# A nanobody against a Bacillaceae core-binding domain protein

The starting design is a 126-residue nanobody that rests all three of its binding loops, the CDRs, on a largely helical surface of its target, a core-binding (CB) domain-containing protein from Bacillaceae. All structures and binding effects here are computed, not measured, and may be mistaken.

Target sequence: MCNEMQIVNFEKHLVKNGYSNLVIGQYIRKAKEFLKYKDTYSVQWTDYEELKQVISKYLKNTPLSAQKSTIQAALHAYYSQVLFYV

Starting nanobody: QVQLQESGGGLVQAGGSLRLSCAASGGTLGFPILAWFRQAPGKAREFAAGIIVLFDSTDYEDSVKGRFTISRDNAKNTMYLQMNSLKPEDTAVYYCAAVRSSDSLKPSRRGLYDYWGKGTQVTVSS

Co-folded model of the target and the binder:
Amino acid sequence: MCNEMQIVNFEKHLVKNGYSNLVIGQYIRKAKEFLKYKDTYSVQWTDYEELKQVISKYLKNTPLSAQKSTIQAALHAYYSQVLFYV
Amino acid sequence: QVQLQESGGGLVQAGGSLRLSCAASGGTLGFPILAWFRQAPGKAREFAAGIIVLFDSTDYEDSVKGRFTISRDNAKNTMYLQMNSLKPEDTAVYYCAAVRSSDSLKPSRRGLYDYWGKGTQVTVSS
């Protein structure tokens, strides 16, 4: 599944769960920025250990704690949709 | 269907250690949030330890902090609770739990959890 389809599905998830348009925009932006960063590592979304290491490095490059908190919330919400279908 | 199975419970003397295991059958432990809860006789089921898998971010109830350690072994598809310096008040049925999908970053919230094991008894004698 390409990043663009996953982002569309993520936006639908955020709408369904009642997020404000402001928060939806923030989360989509943070997810896209991370996906662009991640693409340089050729990591598959199902490889948890490599994905976690890439996320950890990305967060270390983010000096402001408020931006880190938003990135963590966005990525947790994003990958919770991508990693699990039950 | 994914089912969770705990093991490693038993009788142990105060000051001793136990390691609980939680394995998934019918699937993997590929859940975004995993936790251990416990229920002492006559009490509500309470949060003991949890992990946000994507960040390896752990959280512990104050009464177990420093004594209990939650961990995962991805190769074995297993979550663990290492319990050291056990006390009689740690006597409880211990449950592993998993969240199917949630945006929450707070694993202590009991209402998040979709999957529960059947529990394993831990008894700490004085």

Numbering runs sequentially along each chain and follows no antibody scheme. In the binder's CDR2, Leu54 and Phe55 lie around target Ile55, while Asp56 forms a salt bridge with target Lys52. In CDR3, Asp103 hydrogen-bonds to target His13 and Tyr19, and Leu105 leans on target Ala73 and His76. CDR1 sets Pro32 against target Ser80 and Phe84, and Ile33 against target His76.

Each mutant is made from the parent, the best nanobody so far. Its mutations carry forward only if it ranks higher.

## CDR1 and its neighboring loops

What happens to binding with P32N in CDR1 and L105M in CDR3?

Prediction: The modelled interaction gets stronger, and this mutant becomes the parent. Met105 keeps leucine's contacts with target Ala73 and His76 and adds Gln72, plausibly because its flexible side chain reaches farther. Asn32 trades proline's contact with target Ser80 for His76. CDR2 also gains contacts, while CDR3 loses hydrogen bonds to target Ser80 and Gln81. Neither mutation can be credited alone.

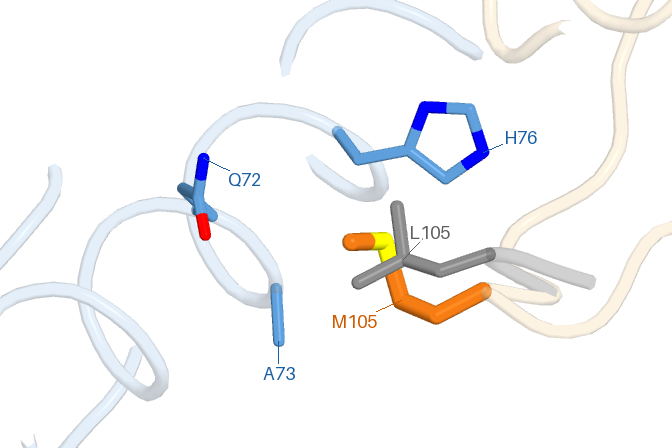
L105M beside target Gln72, Ala73 and His76, with the old side chain gray, the new one orange and target residues blue. Here and below, any dashes link polar atoms that lie close in one sampled model; the description keeps to bonds found in a majority of the models.

How do G30R and L34V, both in CDR1, affect the design?

Prediction: Together they are predicted to boost binding, and both are kept. Gly30 only grazes target Phe84, whereas Arg30 lies against target Tyr48. Position 34 has no lasting target contact with either side chain. Arginine's long chain meeting an aromatic ring is a reasonable explanation, though Val34 could help indirectly.

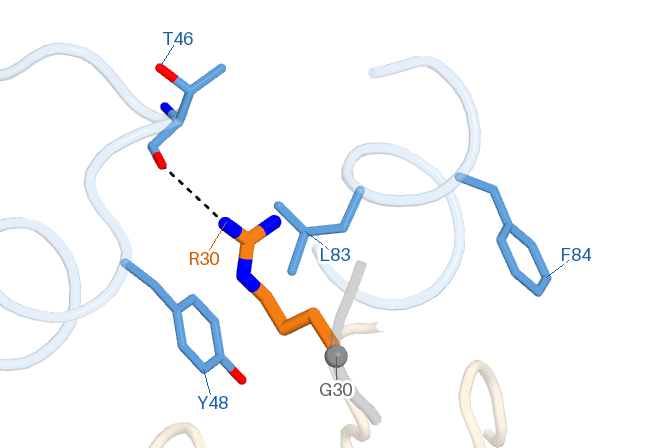
G30R with target Thr46, Tyr48, Leu83 and Phe84.

Where does a mutant with N32L in CDR1 and V53A in CDR2 rank?

Prediction: It ranks lower than the parent. Leu32 adds target Ser80 to the existing His76 contact, but Ala53 hardly reaches target Tyr48, which valine rests against. Binder Ile52 also loses target His76. The lost nonpolar contact may outweigh what is gained.

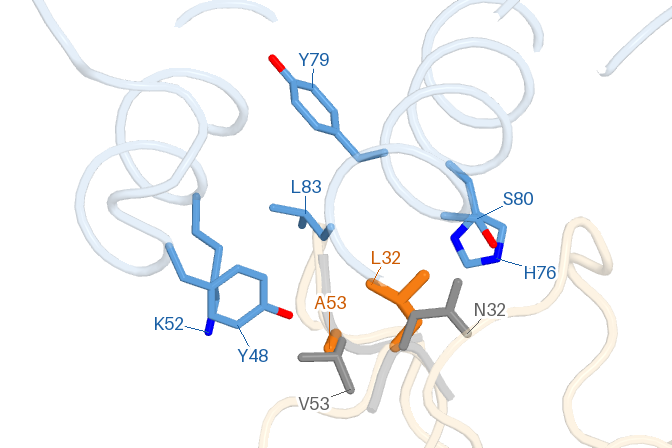
N32L and V53A among target Tyr48, Lys52, His76 and Ser80.

What follows from F31M in CDR1 and R100Y in CDR3?

Prediction: This mutant is predicted to bind better and becomes the parent. Neither new side chain holds a steady target contact, and Arg100's contact with target Phe84 disappears. The gains lie elsewhere: binder Thr28 forms a backbone hydrogen bond with target Val86, and binder Leu29 settles against target Leu83 and Tyr85. The pair may act indirectly, letting CDR1 align with the target's C-terminal tail.

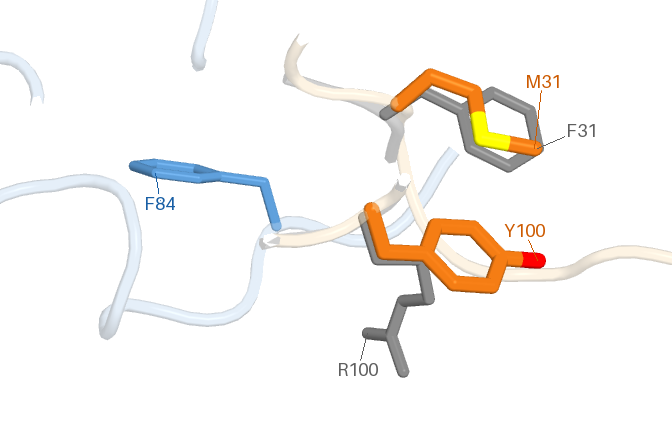
R100Y and F31M, shown with target Phe84.

## The CDR2 patch and the polar site at CDR3

What is the effect of N32T in CDR1 with D103Q in CDR3?

Prediction: The modelled interaction gets much weaker. The parent's Asp103 hydrogen-bonds to target His13, Tyr19 and Ser80, while Gln103 merely rests on Tyr19. Binder Leu54 also loses target Tyr48, and position 32 remains marginal. A longer, neutral amide seems a poor substitute for the short carboxylate.

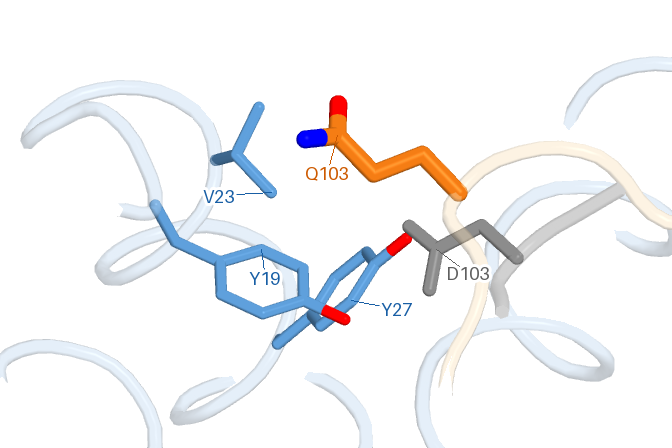
D103Q near target Tyr19, Val23 and Tyr27, with the old binder overlaid on the new pose.

How does CDR2 respond to F55Q and D56E?

Prediction: The pair is predicted to diminish binding sharply. In the parent, Phe55 nestles among target Ile55, Leu59, Gln72 and His76, and Asp56 pairs with target Lys52. The mutant cannot be placed reliably, so its contacts are unknown. Glutamine probably cannot replace the ring's broad nonpolar surface, and glutamate keeps the charge but changes its reach.

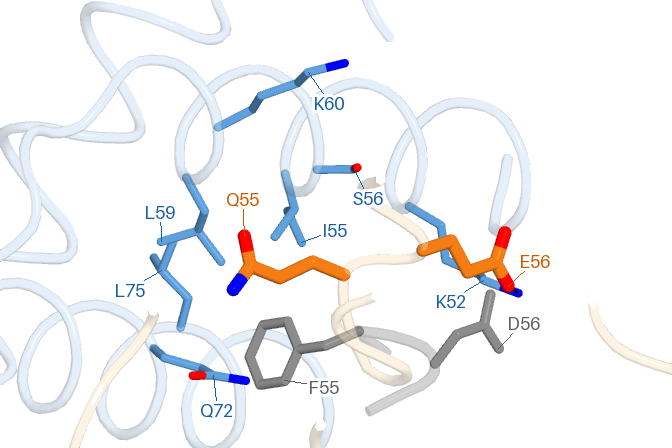
F55Q and D56E with target Lys52, Ile55, Leu59 and Gln72.

What do I52Y and L54G do in the same loop?

Prediction: The mutant ranks far lower. The parent's Ile52 touches target His76, and its Leu54 fits among target Tyr48, Ile55 and Tyr79. No dependable binding arrangement emerges for the mutant. Glycine would leave that hydrophobic space empty and loosen the loop, while tyrosine might crowd the histidine.

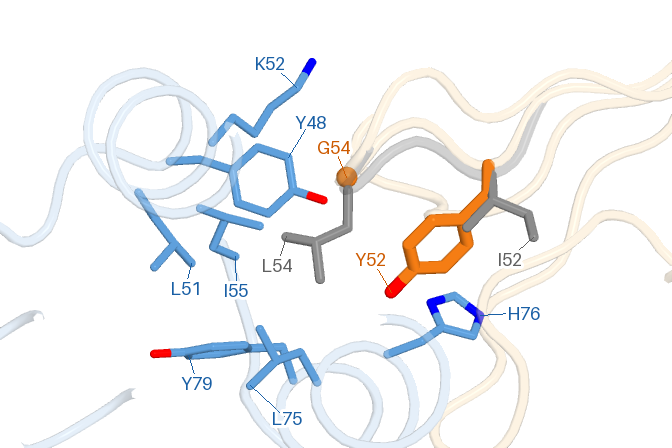
L54G and I52Y overlaid on the parent's pose, with target Tyr48, Ile55, His76 and Tyr79.

How does I52R in CDR2 fare alongside D103T in CDR3?

Prediction: This combination is predicted to bind far worse, and its position on the target is uncertain. Arginine brings a long, charged chain where isoleucine meets target His76. Threonine is branched and neutral, and probably cannot reproduce aspartate's hydrogen bonds. Either change could be responsible.

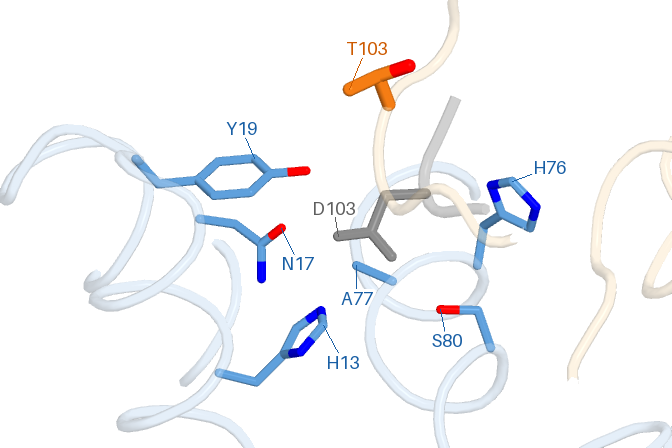
D103T with target His13, Tyr19, Ala77 and Ser80.

What if leucine enters both CDR1 and CDR3, through R30L and D103L?

Prediction: Modelled binding weakens greatly. Leu30 preserves the contacts that the parent's Arg30 makes with target Tyr48, Phe84 and Val86, including a backbone hydrogen bond to Phe84. Leu103 fits against target His13, Asn17, Tyr19 and Ala77 but makes none of aspartate's hydrogen bonds. This suggests that filling the polar site is not enough, although losing arginine's charge may also matter.

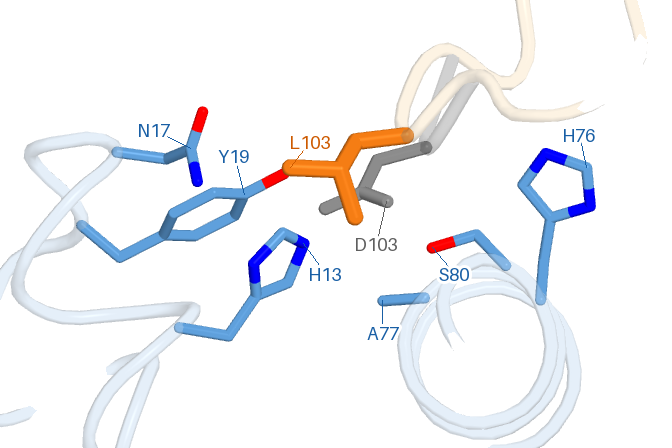
D103L among target His13, Asn17, Tyr19 and Ala77.

What comes of pairing D56L in CDR2 with S102D in CDR3?

Prediction: The design falls far below the parent, with no trustworthy placement on the target. Leu56 cannot form the salt bridge to target Lys52. Binder Ser102 makes a backbone hydrogen bond with target His76, and an aspartate there, directly beside Asp103, could distort the loop through charge repulsion.

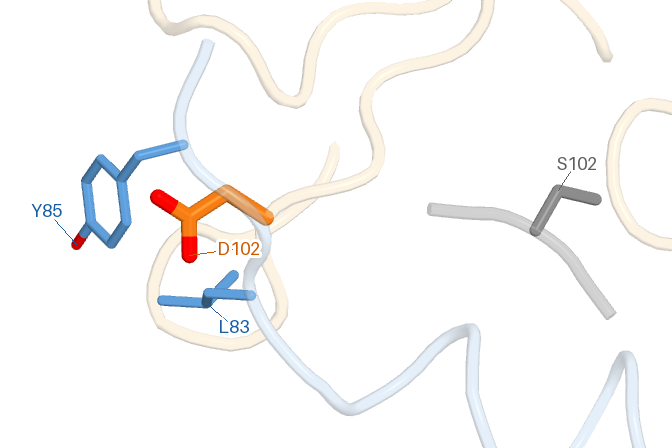
S102D overlaid on the parent's pose, with target Leu83 and Tyr85.

How do the CDR3 mutations S101Y and D103S change binding?

Prediction: They are predicted to diminish it greatly. Tyr101 lies against target Ser80 and Leu83 but gives up serine's hydrogen bond to the Ser80 backbone. Ser103 still bonds to target Tyr19 and adds a backbone bond with His76, yet loses His13 and Ser80. Binder Phe55 also slips from target Leu59. A hydroxyl apparently replaces only part of what the carboxylate provides.

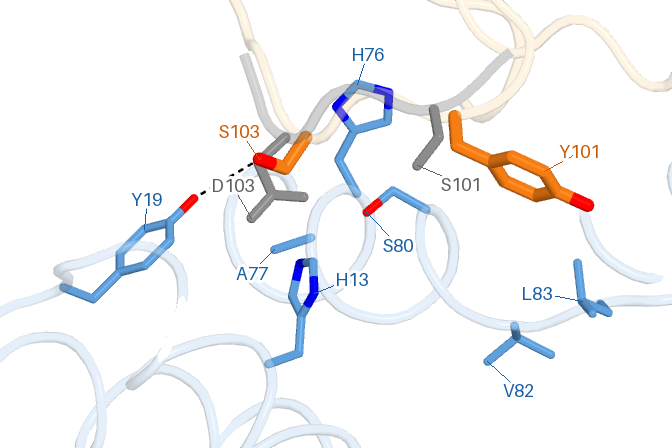
D103S and S101Y with target His13, Tyr19, Ser80 and Leu83.

Where do L29V in CDR1 and D103E in CDR3 leave the design?

Prediction: It ranks much lower, and its bound geometry is unresolved. Valine has less reach than leucine toward target Leu83 and Tyr85. Glutamate retains aspartate's charge, but its extra carbon may push the carboxylate out of line with target His13, Tyr19 and Ser80. Length could matter at either position.

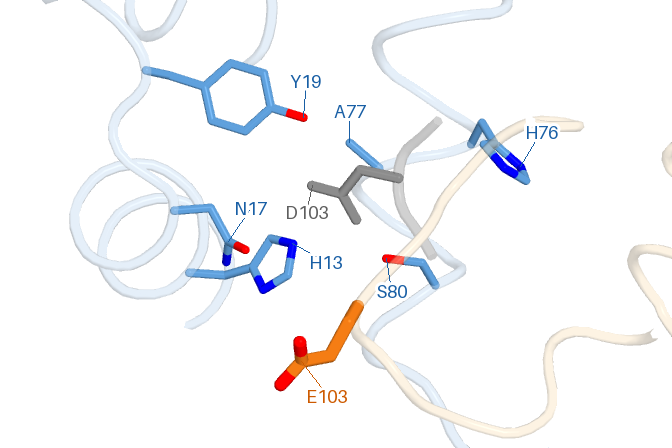
D103E overlaid on the parent's pose, beside target His13, Tyr19 and Ser80.

## Around target Tyr48 and the C-terminal tail

What results from N32Q in CDR1 and V53F in CDR2?

Prediction: The mutant is predicted to bind much worse. Gln32 gains a hydrogen bond to the backbone of target Tyr79, whereas asparagine only brushes the target. Phe53 retains valine's contacts with target Tyr48 and Lys52. Binder Asp103 loses its packing against target Tyr19, but these contacts do not explain so large a drop.

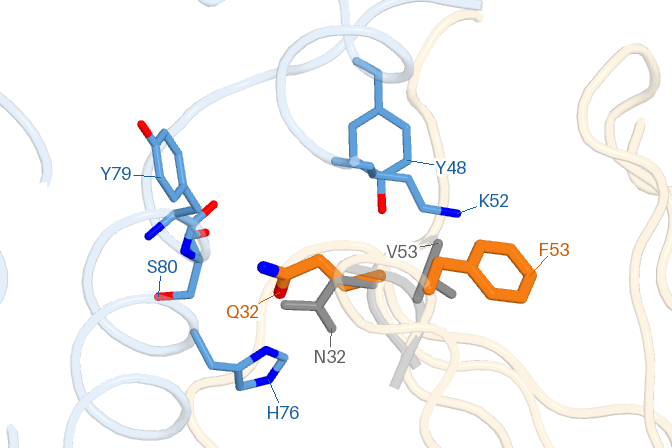
N32Q and V53F with target Tyr48, Lys52, His76 and Tyr79.

How does the design respond to T28N in CDR1 and M105L in CDR3?

Prediction: Its modelled interaction becomes far weaker. Asn28 lacks threonine's backbone bond to target Val86, binder Leu29 leaves target Leu83 and Tyr85, and binder Arg30 leaves target Tyr48. Returning to Leu105 also forfeits target Gln72. A new contact between binder Tyr100 and target Phe84 seems too little to compensate.

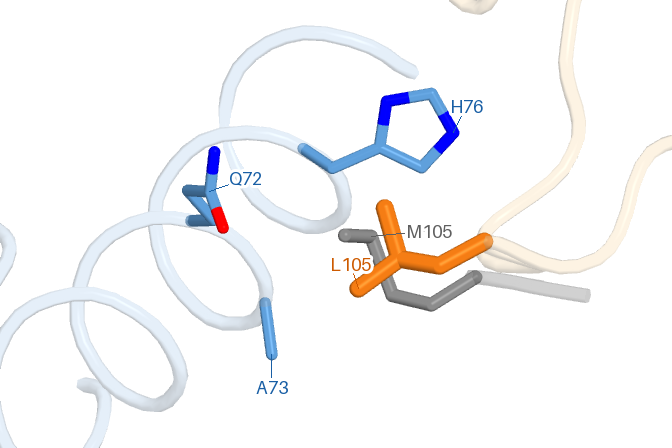
M105L beside target Gln72, Ala73 and His76.

What about L29I in CDR1 together with L54Y in CDR2?

Prediction: Expected binding drops steeply, and the mutant has no well-defined position on the target. Isoleucine branches nearer the backbone than leucine, which may alter the fit against the target's tail. Tyrosine may be too large and rigid for the space among target Tyr48, Ile55 and Tyr79. Together with the glycine mutant, this suggests a preference for intermediate size at position 54.

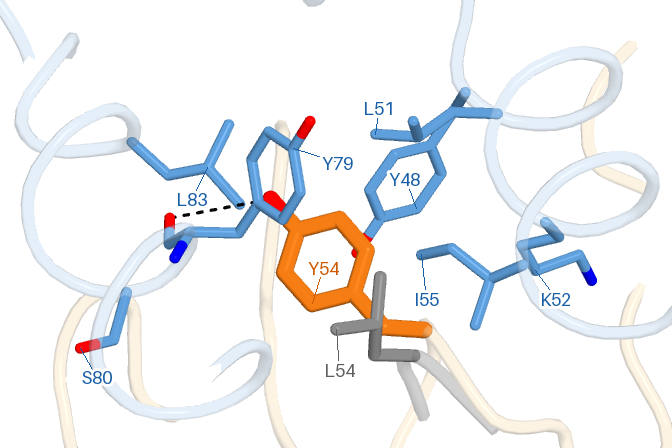
L54Y among target Tyr48, Leu51, Ile55 and Tyr79.

How does R30L in CDR1 perform with M105I in CDR3?

Prediction: The mutant ranks far beneath the parent. Here Leu30 keeps target Tyr48 but loses Phe84 and Val86, and Ile105 keeps target His76 but loses Gln72 and Ala73. Backbone hydrogen bonds from binder Thr28 and Leu54 also vanish. Since Leu30 holds the tail when paired with D103L, its behavior appears to depend on the accompanying mutation.

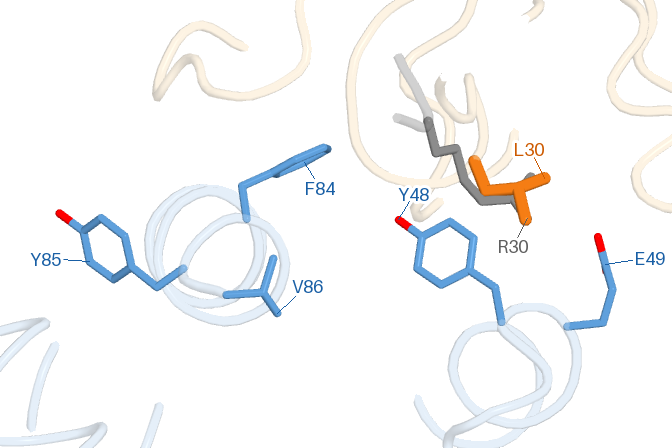
R30L with target Tyr48, Phe84, Tyr85 and Val86.

## The helix around target His76

What happens when CDR3 takes S101Y and M105W?

Prediction: A large loss of binding is predicted, and the new contacts cannot be assigned. The parent's Ser101 bonds to the backbone of target Ser80, while its Met105 lies along target Gln72, Ala73 and His76. Bulky rings at both positions may keep the loop from approaching this helix closely.

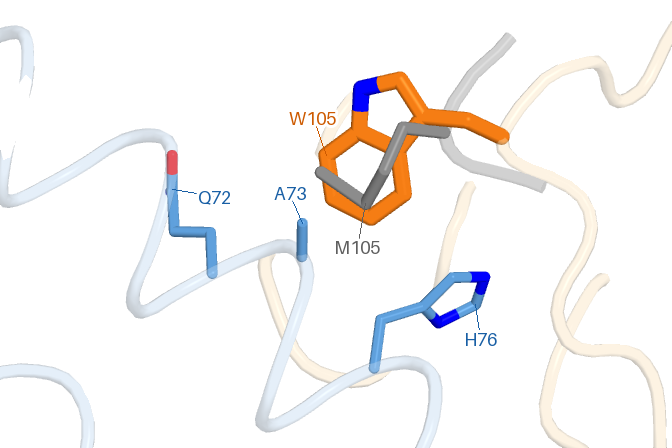
M105W with target Gln72, Ala73 and His76.

What is the outcome of I33T in CDR1 with F55N in CDR2?

Prediction: This mutant is predicted to bind far worse, and how it would sit is unclear. Binder Ile33 only skims target His76, whereas binder Phe55 is closely engaged with that residue and with target Ile55, Leu59 and Gln72. As with F55Q, exchanging the ring for a polar amide is the likelier cause, though neither mutant isolates it.

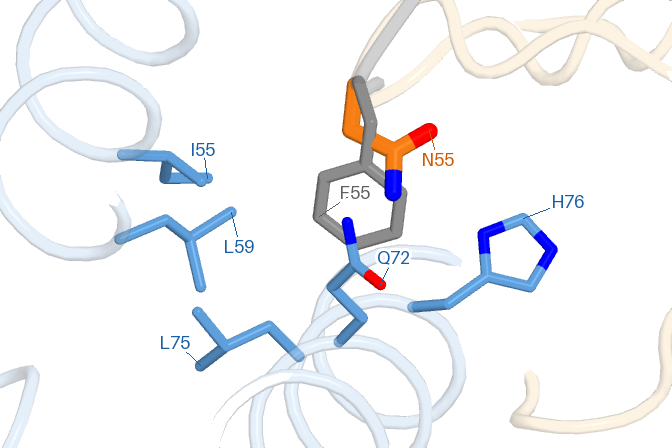
F55N overlaid on the parent's pose, with target Ile55, Leu59, Gln72 and His76.

How do S102D and S104R in CDR3 affect the interaction?

Prediction: The modelled interaction gets much weaker, leaving no reliable picture of the complex. Both of the parent's serines make backbone hydrogen bonds with target His76. Larger, charged side chains could reshape the turn that supports those bonds and positions binder Asp103 between them.

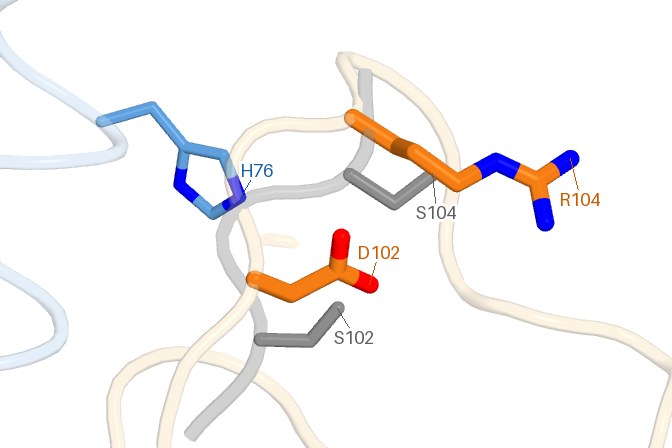
S102D and S104R beside target His76.

## The whole interface

The best design overall is the parent established by F31M and R100Y, which also carries P32N, L105M, G30R and L34V. It is predicted to bind far better than the starting nanobody, and its interface is modelled with confidence.

Final nanobody: QVQLQESGGGLVQAGGSLRLSCAASGGTLRMNIVAWFRQAPGKAREFAAGIIVLFDSTDYEDSVKGRFTISRDNAKNTMYLQMNSLKPEDTAVYYCAAVYSSDSMKPSRRGLYDYWGKGTQVTVSS

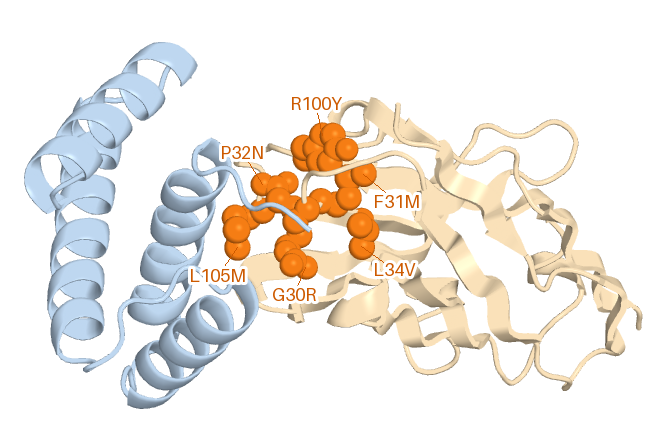
The final complex, with the target pale blue, the binder pale orange and side chains that differ from the start as orange spheres.

Because the mutations come in pairs, preferences at single positions are inferences. In CDR3, the predictions favor a short carboxylate, Asp103, facing target His13, Tyr19 and Ser80, with small serines around it and a flexible Met105 along target Gln72, Ala73 and His76. In CDR2, they favor aliphatic Ile52, Val53 and Leu54 and aromatic Phe55 over the patch around target Tyr48, Ile55 and His76, with Asp56 opposite target Lys52. In CDR1, they favor backbone hydrogen bonds from Thr28 and Arg30 to the target's tail, supported by nonpolar Leu29.

The changes to avoid, on these predictions, are replacing binder Asp103, even with glutamate, putting polar amides in place of Phe55, greatly shrinking or enlarging Leu54, adding bulk or charge at the CDR3 serines, and drawing CDR1 away from the target's tail.